Interviewer: The target is the Knr4/Smi1-like domain-containing protein from Psychrobacter.

Target sequence: MIKQKSFKPYSSEILPVGFVYPAAYIQLTKNTETVKSDEYFQWWFLNSTTEGAKLTYSLRNNKIKGFNLVPFAQNSEWMAYFDGDDCSGDPRVIVVDLTDLPSFMIFENFNEWLTKAEQDYW

Starting binder sequence: QRLREIEEANRRDRRTIAELRLAIAGAKQAGRSGRIPPVEGRRLVKAFRAQLRATERALWERRQ

Here is the predicted structure of the unmutated complex.
Amino acid sequence: MIKQKSFKPYSSEILPVGFVYPAAYIQLTKNTETVKSDEYFQWWFLNSTTEGAKLTYSLRNNKIKGFNLVPFAQNSEWMAYFDGDDCSGDPRVIVVDLTDLPSFMIFENFNEWLTKAEQDYW
Amino acid sequence: QRLREIEEANRRDRRTIAELRLAIAGAKQAGRSGRIPPVEGRRLVKAFRAQLRATERALWERRQ
């Protein structure tokens, strides 16, 4: 069960060159009803119109080195990012433990991350 | 005043969330450094995250 009904992704104007959000993520920005969870869905998708999401974007590359990150969701101490240098149209997802830097996980794409998120993996 | 009660509950929950995140970080570090057995650290983290999720749900259900 997810409480957000919709949210706004970051404008293409500020995204890394060549980066394209996955189609499944774009569908969720308009309607989150397809998200499945046995309990409450624990991740919160960032809404670009908020000052907090703007600050998160400006600090996106300060947590781990070696990536050009696009943040998209938060679960407590965990932050999920797209790999902004993955221009395939189905970018890798990088999940960072903000309480244990520089620890991170990589998922092959958005749907792999979403499947784990729906299973309350974290 | 119902609005004041909501605002006070929200402030309390935000404080609890901040404290639980610090506790999670502390339990992770204690396990890594050997101050407690790593399995104990992981058990504490799991318990704190369960509390964190419950507190966040209360906050999200109340904030709108």

Designer: All structures and binding effects discussed here are computed, not measured.

Interviewer: The first trial changes the binder's G to A at position 41. What happens?

Designer: The predicted effect is positive, and this variant becomes the parent, the design on which further mutations are made. Neither residue holds a steady target contact from this spot in helix 2. Alanine may stabilize the helix, along which binder R53 gains a hydrogen bond to target N75, and binder R57 one to the backbone of target Q42.

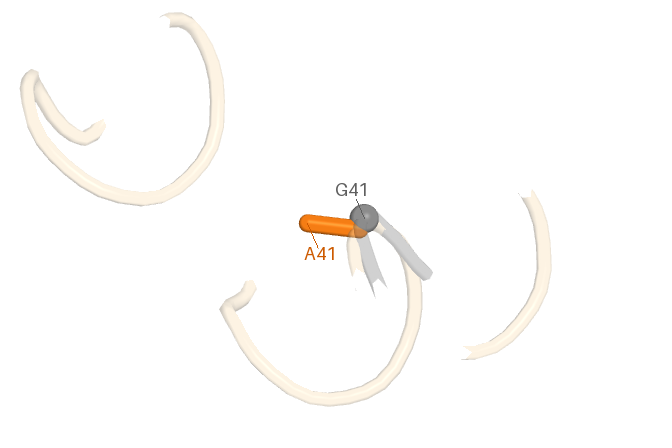
G to A at position 41, with the old residue gray and the new one orange; target residues, blue in close-ups, are too distant to appear. Throughout, dashed lines are the polar contacts of just the one model drawn; the text follows the consensus of the predictions, so the two can differ.

Interviewer: What about E to Q at position 56, also in helix 2?

Designer: That variant is expected to be a much weaker binder. The parent's E56 lies against target Q74 and S76, hydrogen bonding to Q74 and the S76 backbone. With glutamine, the binder cannot be placed reliably. The side chains are similar in size, so the charge or the hydrogen-bonding pattern probably matters.

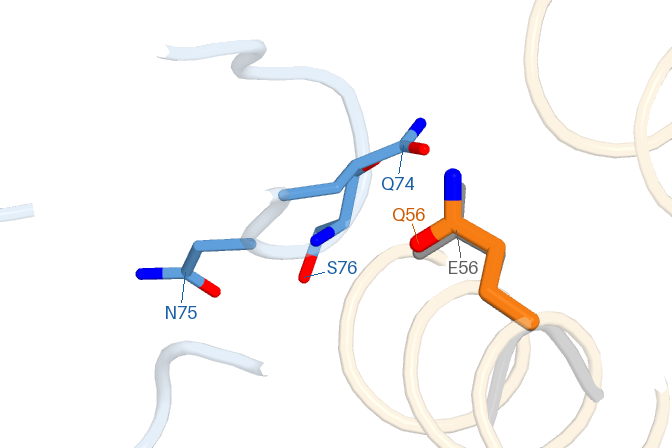
E to Q at position 56, overlaid on the parent's pose beside target Q74, N75 and S76.

Interviewer: And E to S at position 56?

Designer: The predicted effect is negative, and the binding mode is again uncertain. Both replacements remove the carboxylate, suggesting that this strong hydrogen-bond acceptor suits the site. The contacts don't explain why serine costs less than glutamine.

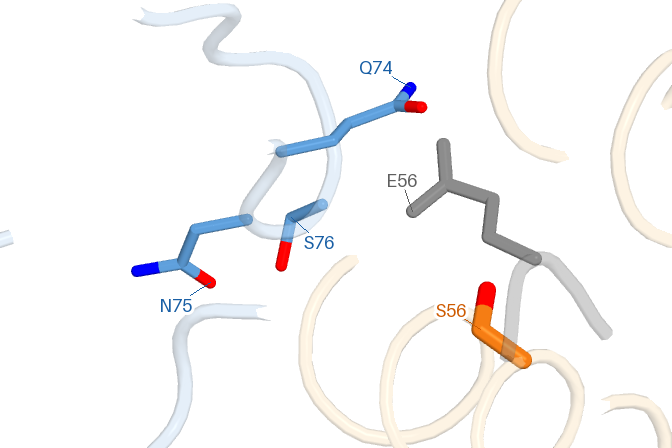
E to S at position 56, with target Q74, N75 and S76.

Interviewer: How does R to H at position 53 fare?

Designer: A much weaker binder is expected. From helix 2, the parent's R53 hydrogen bonds to target Q42, N75 and S76. The variant has no dependable placement, perhaps because histidine is too short to span those polar partners.

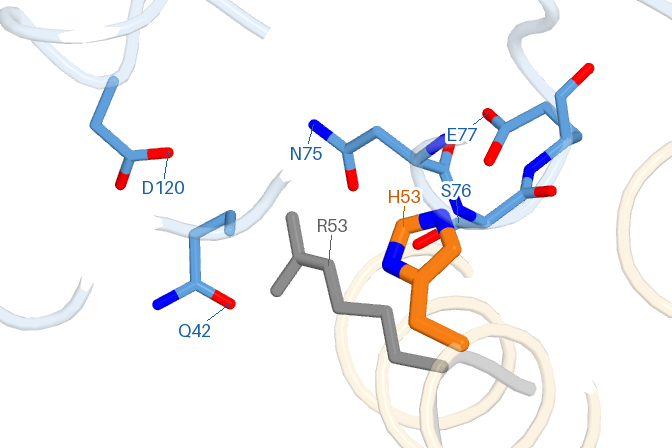
R to H at position 53, overlaid on the parent's pose near target Q42, N75 and S76.

Interviewer: What does R to L at position 49 do?

Designer: Its predicted effect is strongly negative. Binder R49, in helix 2, forms a salt bridge with target E77 and a hydrogen bond to the backbone of target W122, while resting against target S76. A leucine side chain can make neither polar interaction, which may be why no convincing complex emerges.

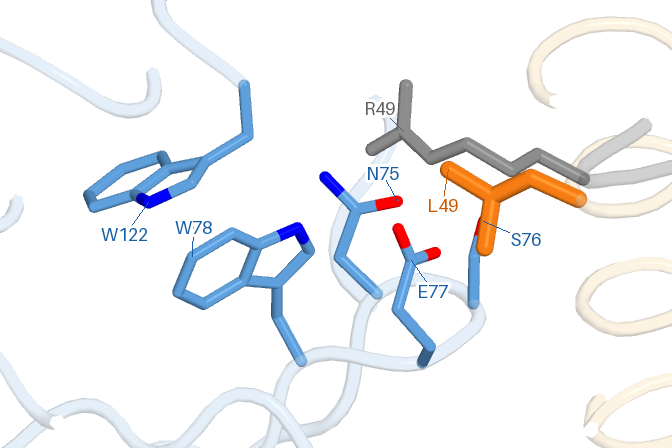
R to L at position 49, overlaid on the parent's pose near target S76, E77 and W122.

Interviewer: And R to E at position 49?

Designer: This too is expected to be a much weaker binder, with its position on the target unresolved. Glutamate would put a negative charge beside target E77. Together, these substitutions suggest that the site favors a long, positive side chain.

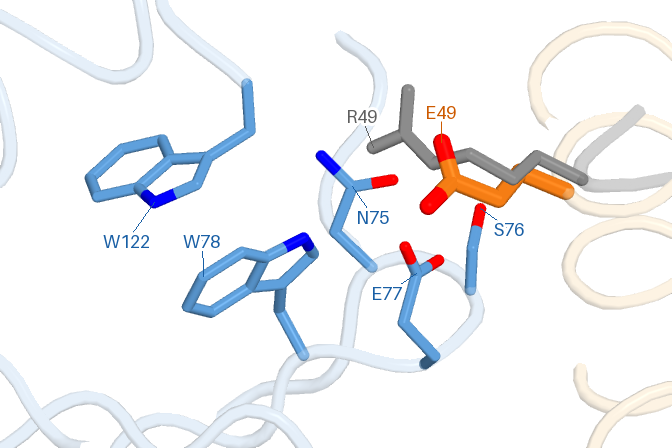
R to E at position 49, overlaid on the parent's pose near target S76, E77 and W122.

Interviewer: The next trial is L to R at position 52. What is the result?

Designer: The predicted effect is large and negative. The parent's L52, in helix 2, nestles against target S76 and E77, whereas the variant finds no clear arrangement. Although arginine could in principle pair with that glutamate, it may be too long for the space leucine fills.

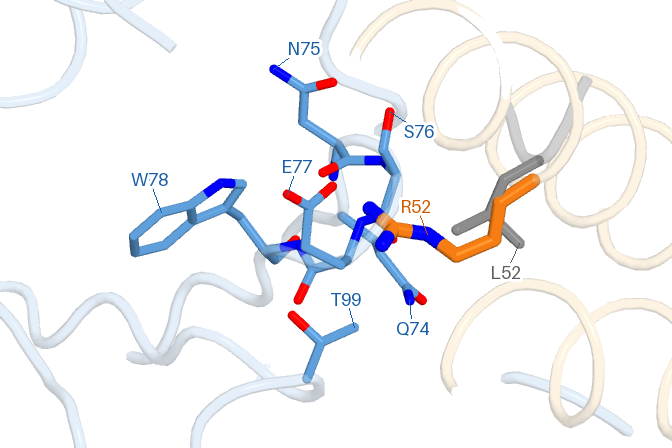
L to R at position 52, overlaid on the parent's pose near target S76, E77 and W78.

Interviewer: In helix 1, what about K to R at position 28?

Designer: It is expected to give a far weaker binder. The parent's K28 forms salt bridges with target E77 and D97 and hydrogen bonds to target T99. Arginine keeps the charge but yields no trustworthy pose. Lysine's compact tip probably fits among those partners better than a broad guanidinium group.

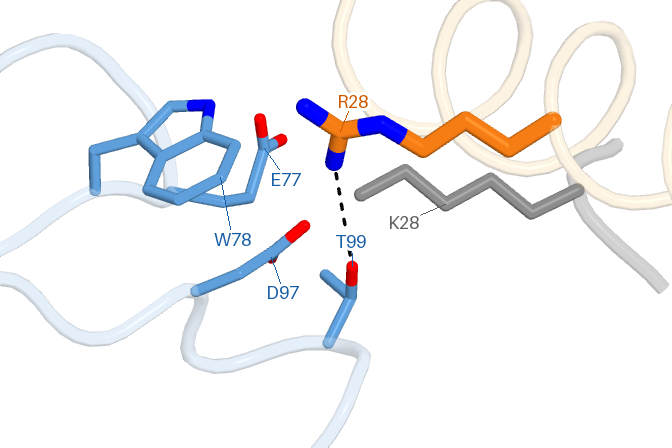
K to R at position 28, with target E77, W78, D97 and T99.

Interviewer: What follows from A to Y at position 25?

Designer: The predicted effect is sharply negative. Binder A25, in helix 1, only grazes target T99, and with tyrosine the docking becomes uncertain. A light contact need not mean spare room, and the large ring may crowd the target's loop.

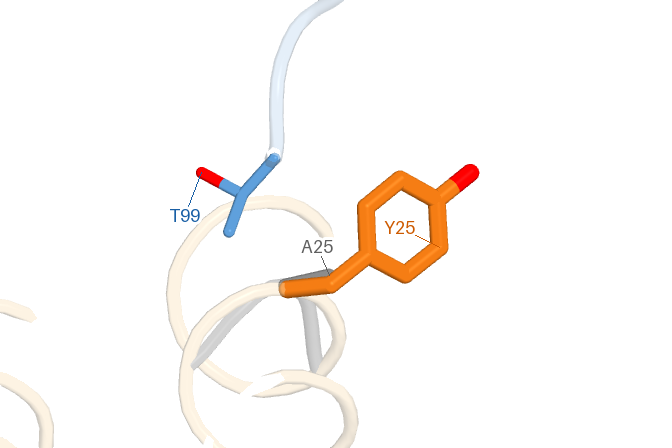
A to Y at position 25, with target T99.

Interviewer: And its neighbor, I to K at position 24?

Designer: The variant is expected to be a much weaker binder. The parent's I24 leans on target T99, while the lysine variant has no well-defined pose. Trading a branched hydrocarbon for a flexible, charged chain may spoil that packing.

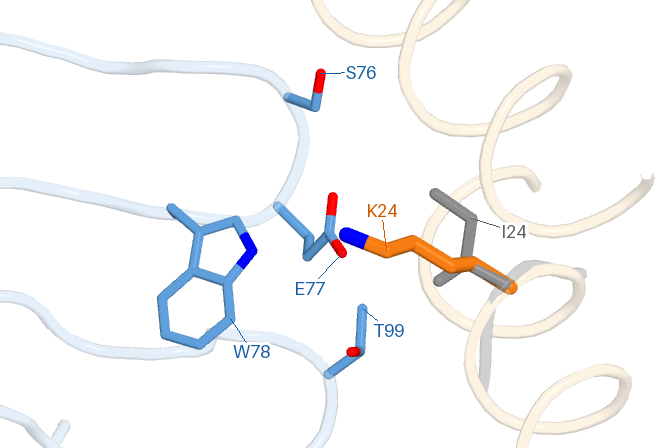
I to K at position 24, overlaid on the parent's pose near target E77 and T99.

Interviewer: What happens with R to E at position 63, at the end of helix 2?

Designer: The predicted effect is strongly positive, making this the new parent. Arginine has no lasting target contact, but glutamate sits against target T50 and hydrogen bonds to the backbone of target G52. A target helix begins there, and its exposed backbone NH groups plausibly welcome a negative charge.

Elsewhere, binder R21 gains a hydrogen bond to the target S76 backbone, and binder I24 and A25 settle against target E77 and T99, respectively. Binder R49 loses its packing against target E77 and its bond to target W122, and binder R53 loses its bond to target S76.

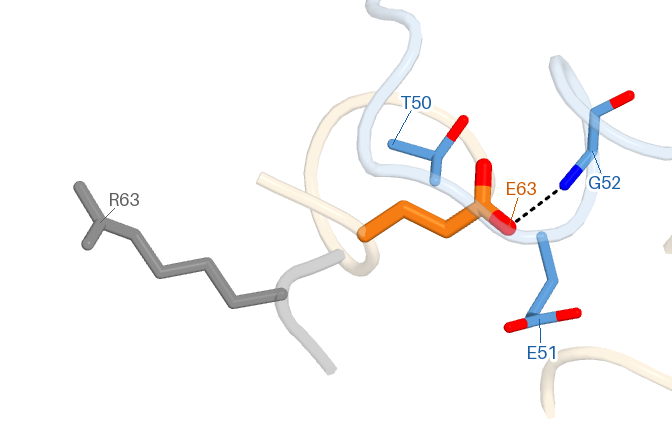
R to E at position 63, with the old binder overlaid on the new pose beside target T50, E51 and G52.

Interviewer: How about R to L at position 21, in helix 1?

Designer: This is expected to be a stronger binder, and it becomes the parent. Leucine gives up arginine's hydrogen bond to target S76, keeps contact with target T99 and adds packing against target E77. Binder I24 loses its contact with that glutamate, while binder E61 gains one with target W44. Nonpolar packing seems to serve this spot better than the hydrogen bond does.

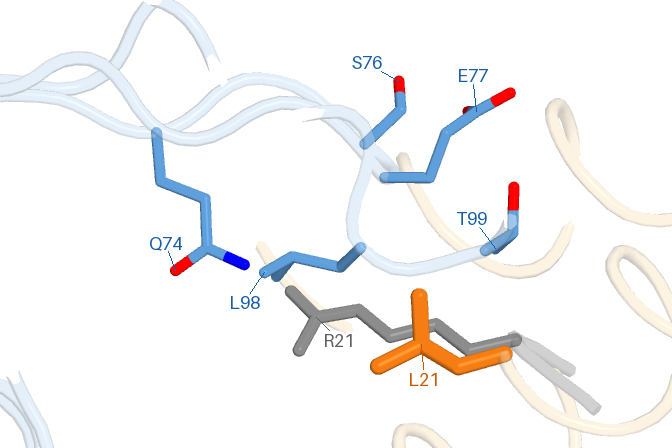
R to L at position 21, with target S76, E77 and T99.

Interviewer: What does W to E at position 60 do?

Designer: Its predicted effect is negative. The parent's W60, in helix 2, lies against target W44 and Q74. Glutamate touches target W44 and T50 and hydrogen bonds to W44, but leaves Q74. Among other gains and losses, the salt bridge from binder R32 to target D100 disappears. The new polar contacts apparently cannot replace an aromatic face.

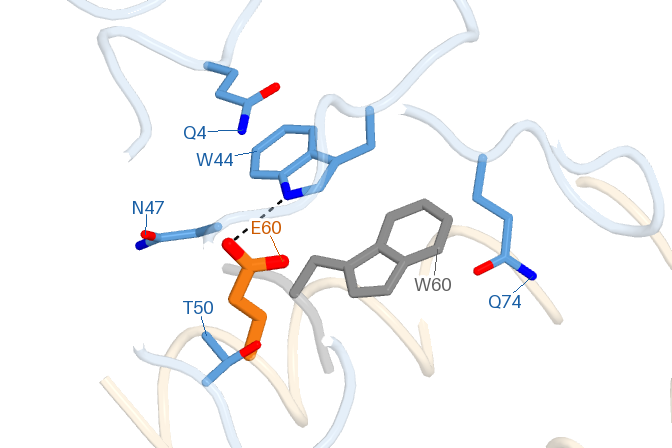
W to E at position 60, with target W44, T50 and Q74.

Interviewer: And Q to E at position 51 of the binder?

Designer: A weaker binder is expected. Neither side chain engages the target steadily from this helix 2 position. Binder R53 stops packing against target S76, yet other contacts appear, including a hydrogen bond from binder Q64 to target N47. The contacts don't clearly explain the result.

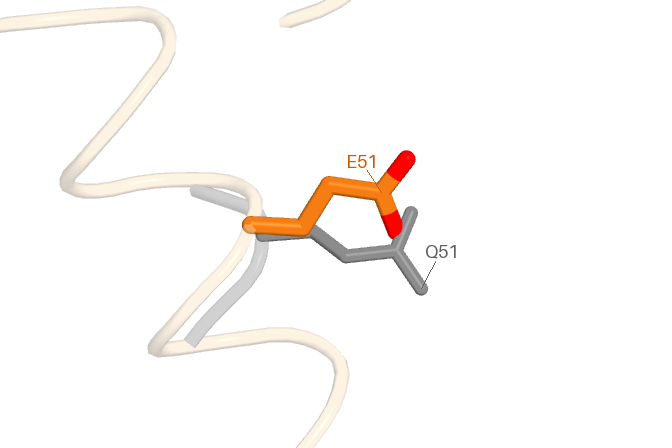
Q to E at binder position 51, with no target residue near enough to draw.

Interviewer: What about W to H at position 60?

Designer: The predicted effect is about neutral, so the parent keeps tryptophan. Histidine stays against target W44 but loses target Q74, which binder E56 now touches and hydrogen bonds to. Set beside the glutamate trial, this suggests that an aromatic ring is useful here, even a small one.

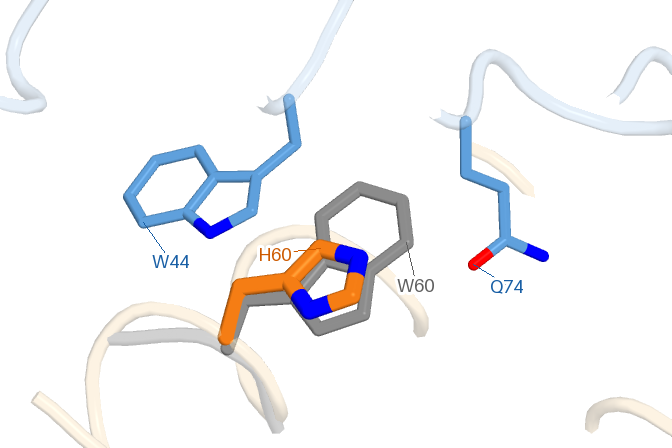
W to H at position 60, with target W44 and Q74.

Interviewer: How does E to V at position 63 fare?

Designer: It is expected to give a weaker binder, so glutamate stays. Valine only brushes target T49 and T50, and the hydrogen bond to target G52 is gone. Other shifts include the loss of binder R32's salt bridge to target D100. With both arginine and valine behind glutamate, a hydrogen-bond acceptor seems to suit this site.

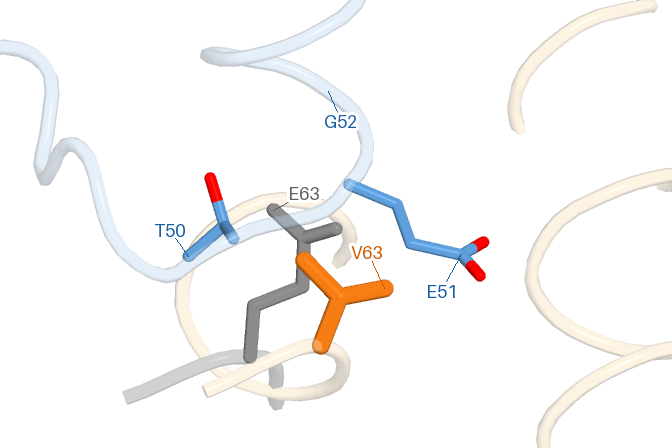
E to V at position 63, with target T50, E51 and G52.

Interviewer: Which design is best overall?

Designer: The one carrying G to A at position 41, R to E at position 63 and R to L at position 21. It is expected to be a much stronger binder than the start, and its interface is predicted with confidence.

Final binder sequence: QRLREIEEANRRDRRTIAELLLAIAGAKQAGRSGRIPPVEARRLVKAFRAQLRATERALWEREQ

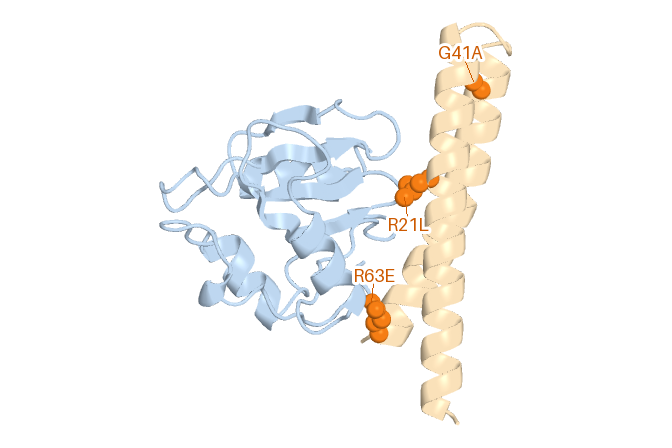
The whole final complex, with the target pale blue, the binder pale orange and side chains that differ from the start as orange spheres.

Interviewer: What does this target want from a binder?

Designer: The predictions favor two helices gathered around target S76 and E77. On binder helix 1, they favor lysine at 28 to bridge target E77 and D97, with nonpolar L21 and I24 and a small A25 against target T99.

On binder helix 2, they favor arginine at 49 for target E77, leucine at 52 for packing, arginine at 53 for target Q42, N75 and S76, and glutamate at 56 for the target S76 backbone. Farther along, they prefer an aromatic ring at 60 against target W44 and glutamate at 63 by target G52. Away from the interface, alanine is preferred to glycine at 41, and glutamine to glutamate at 51. Binder R32, R57, E61 and Q64 also contact the target, but no trial tests them.

The predictions argue against bulk at binder position 25, positive charge at 24 or 52, and removing the charges at 49, 53, 56 or 63. Even conservative mutations, K to R at position 28 and E to Q at position 56, carry large predicted costs.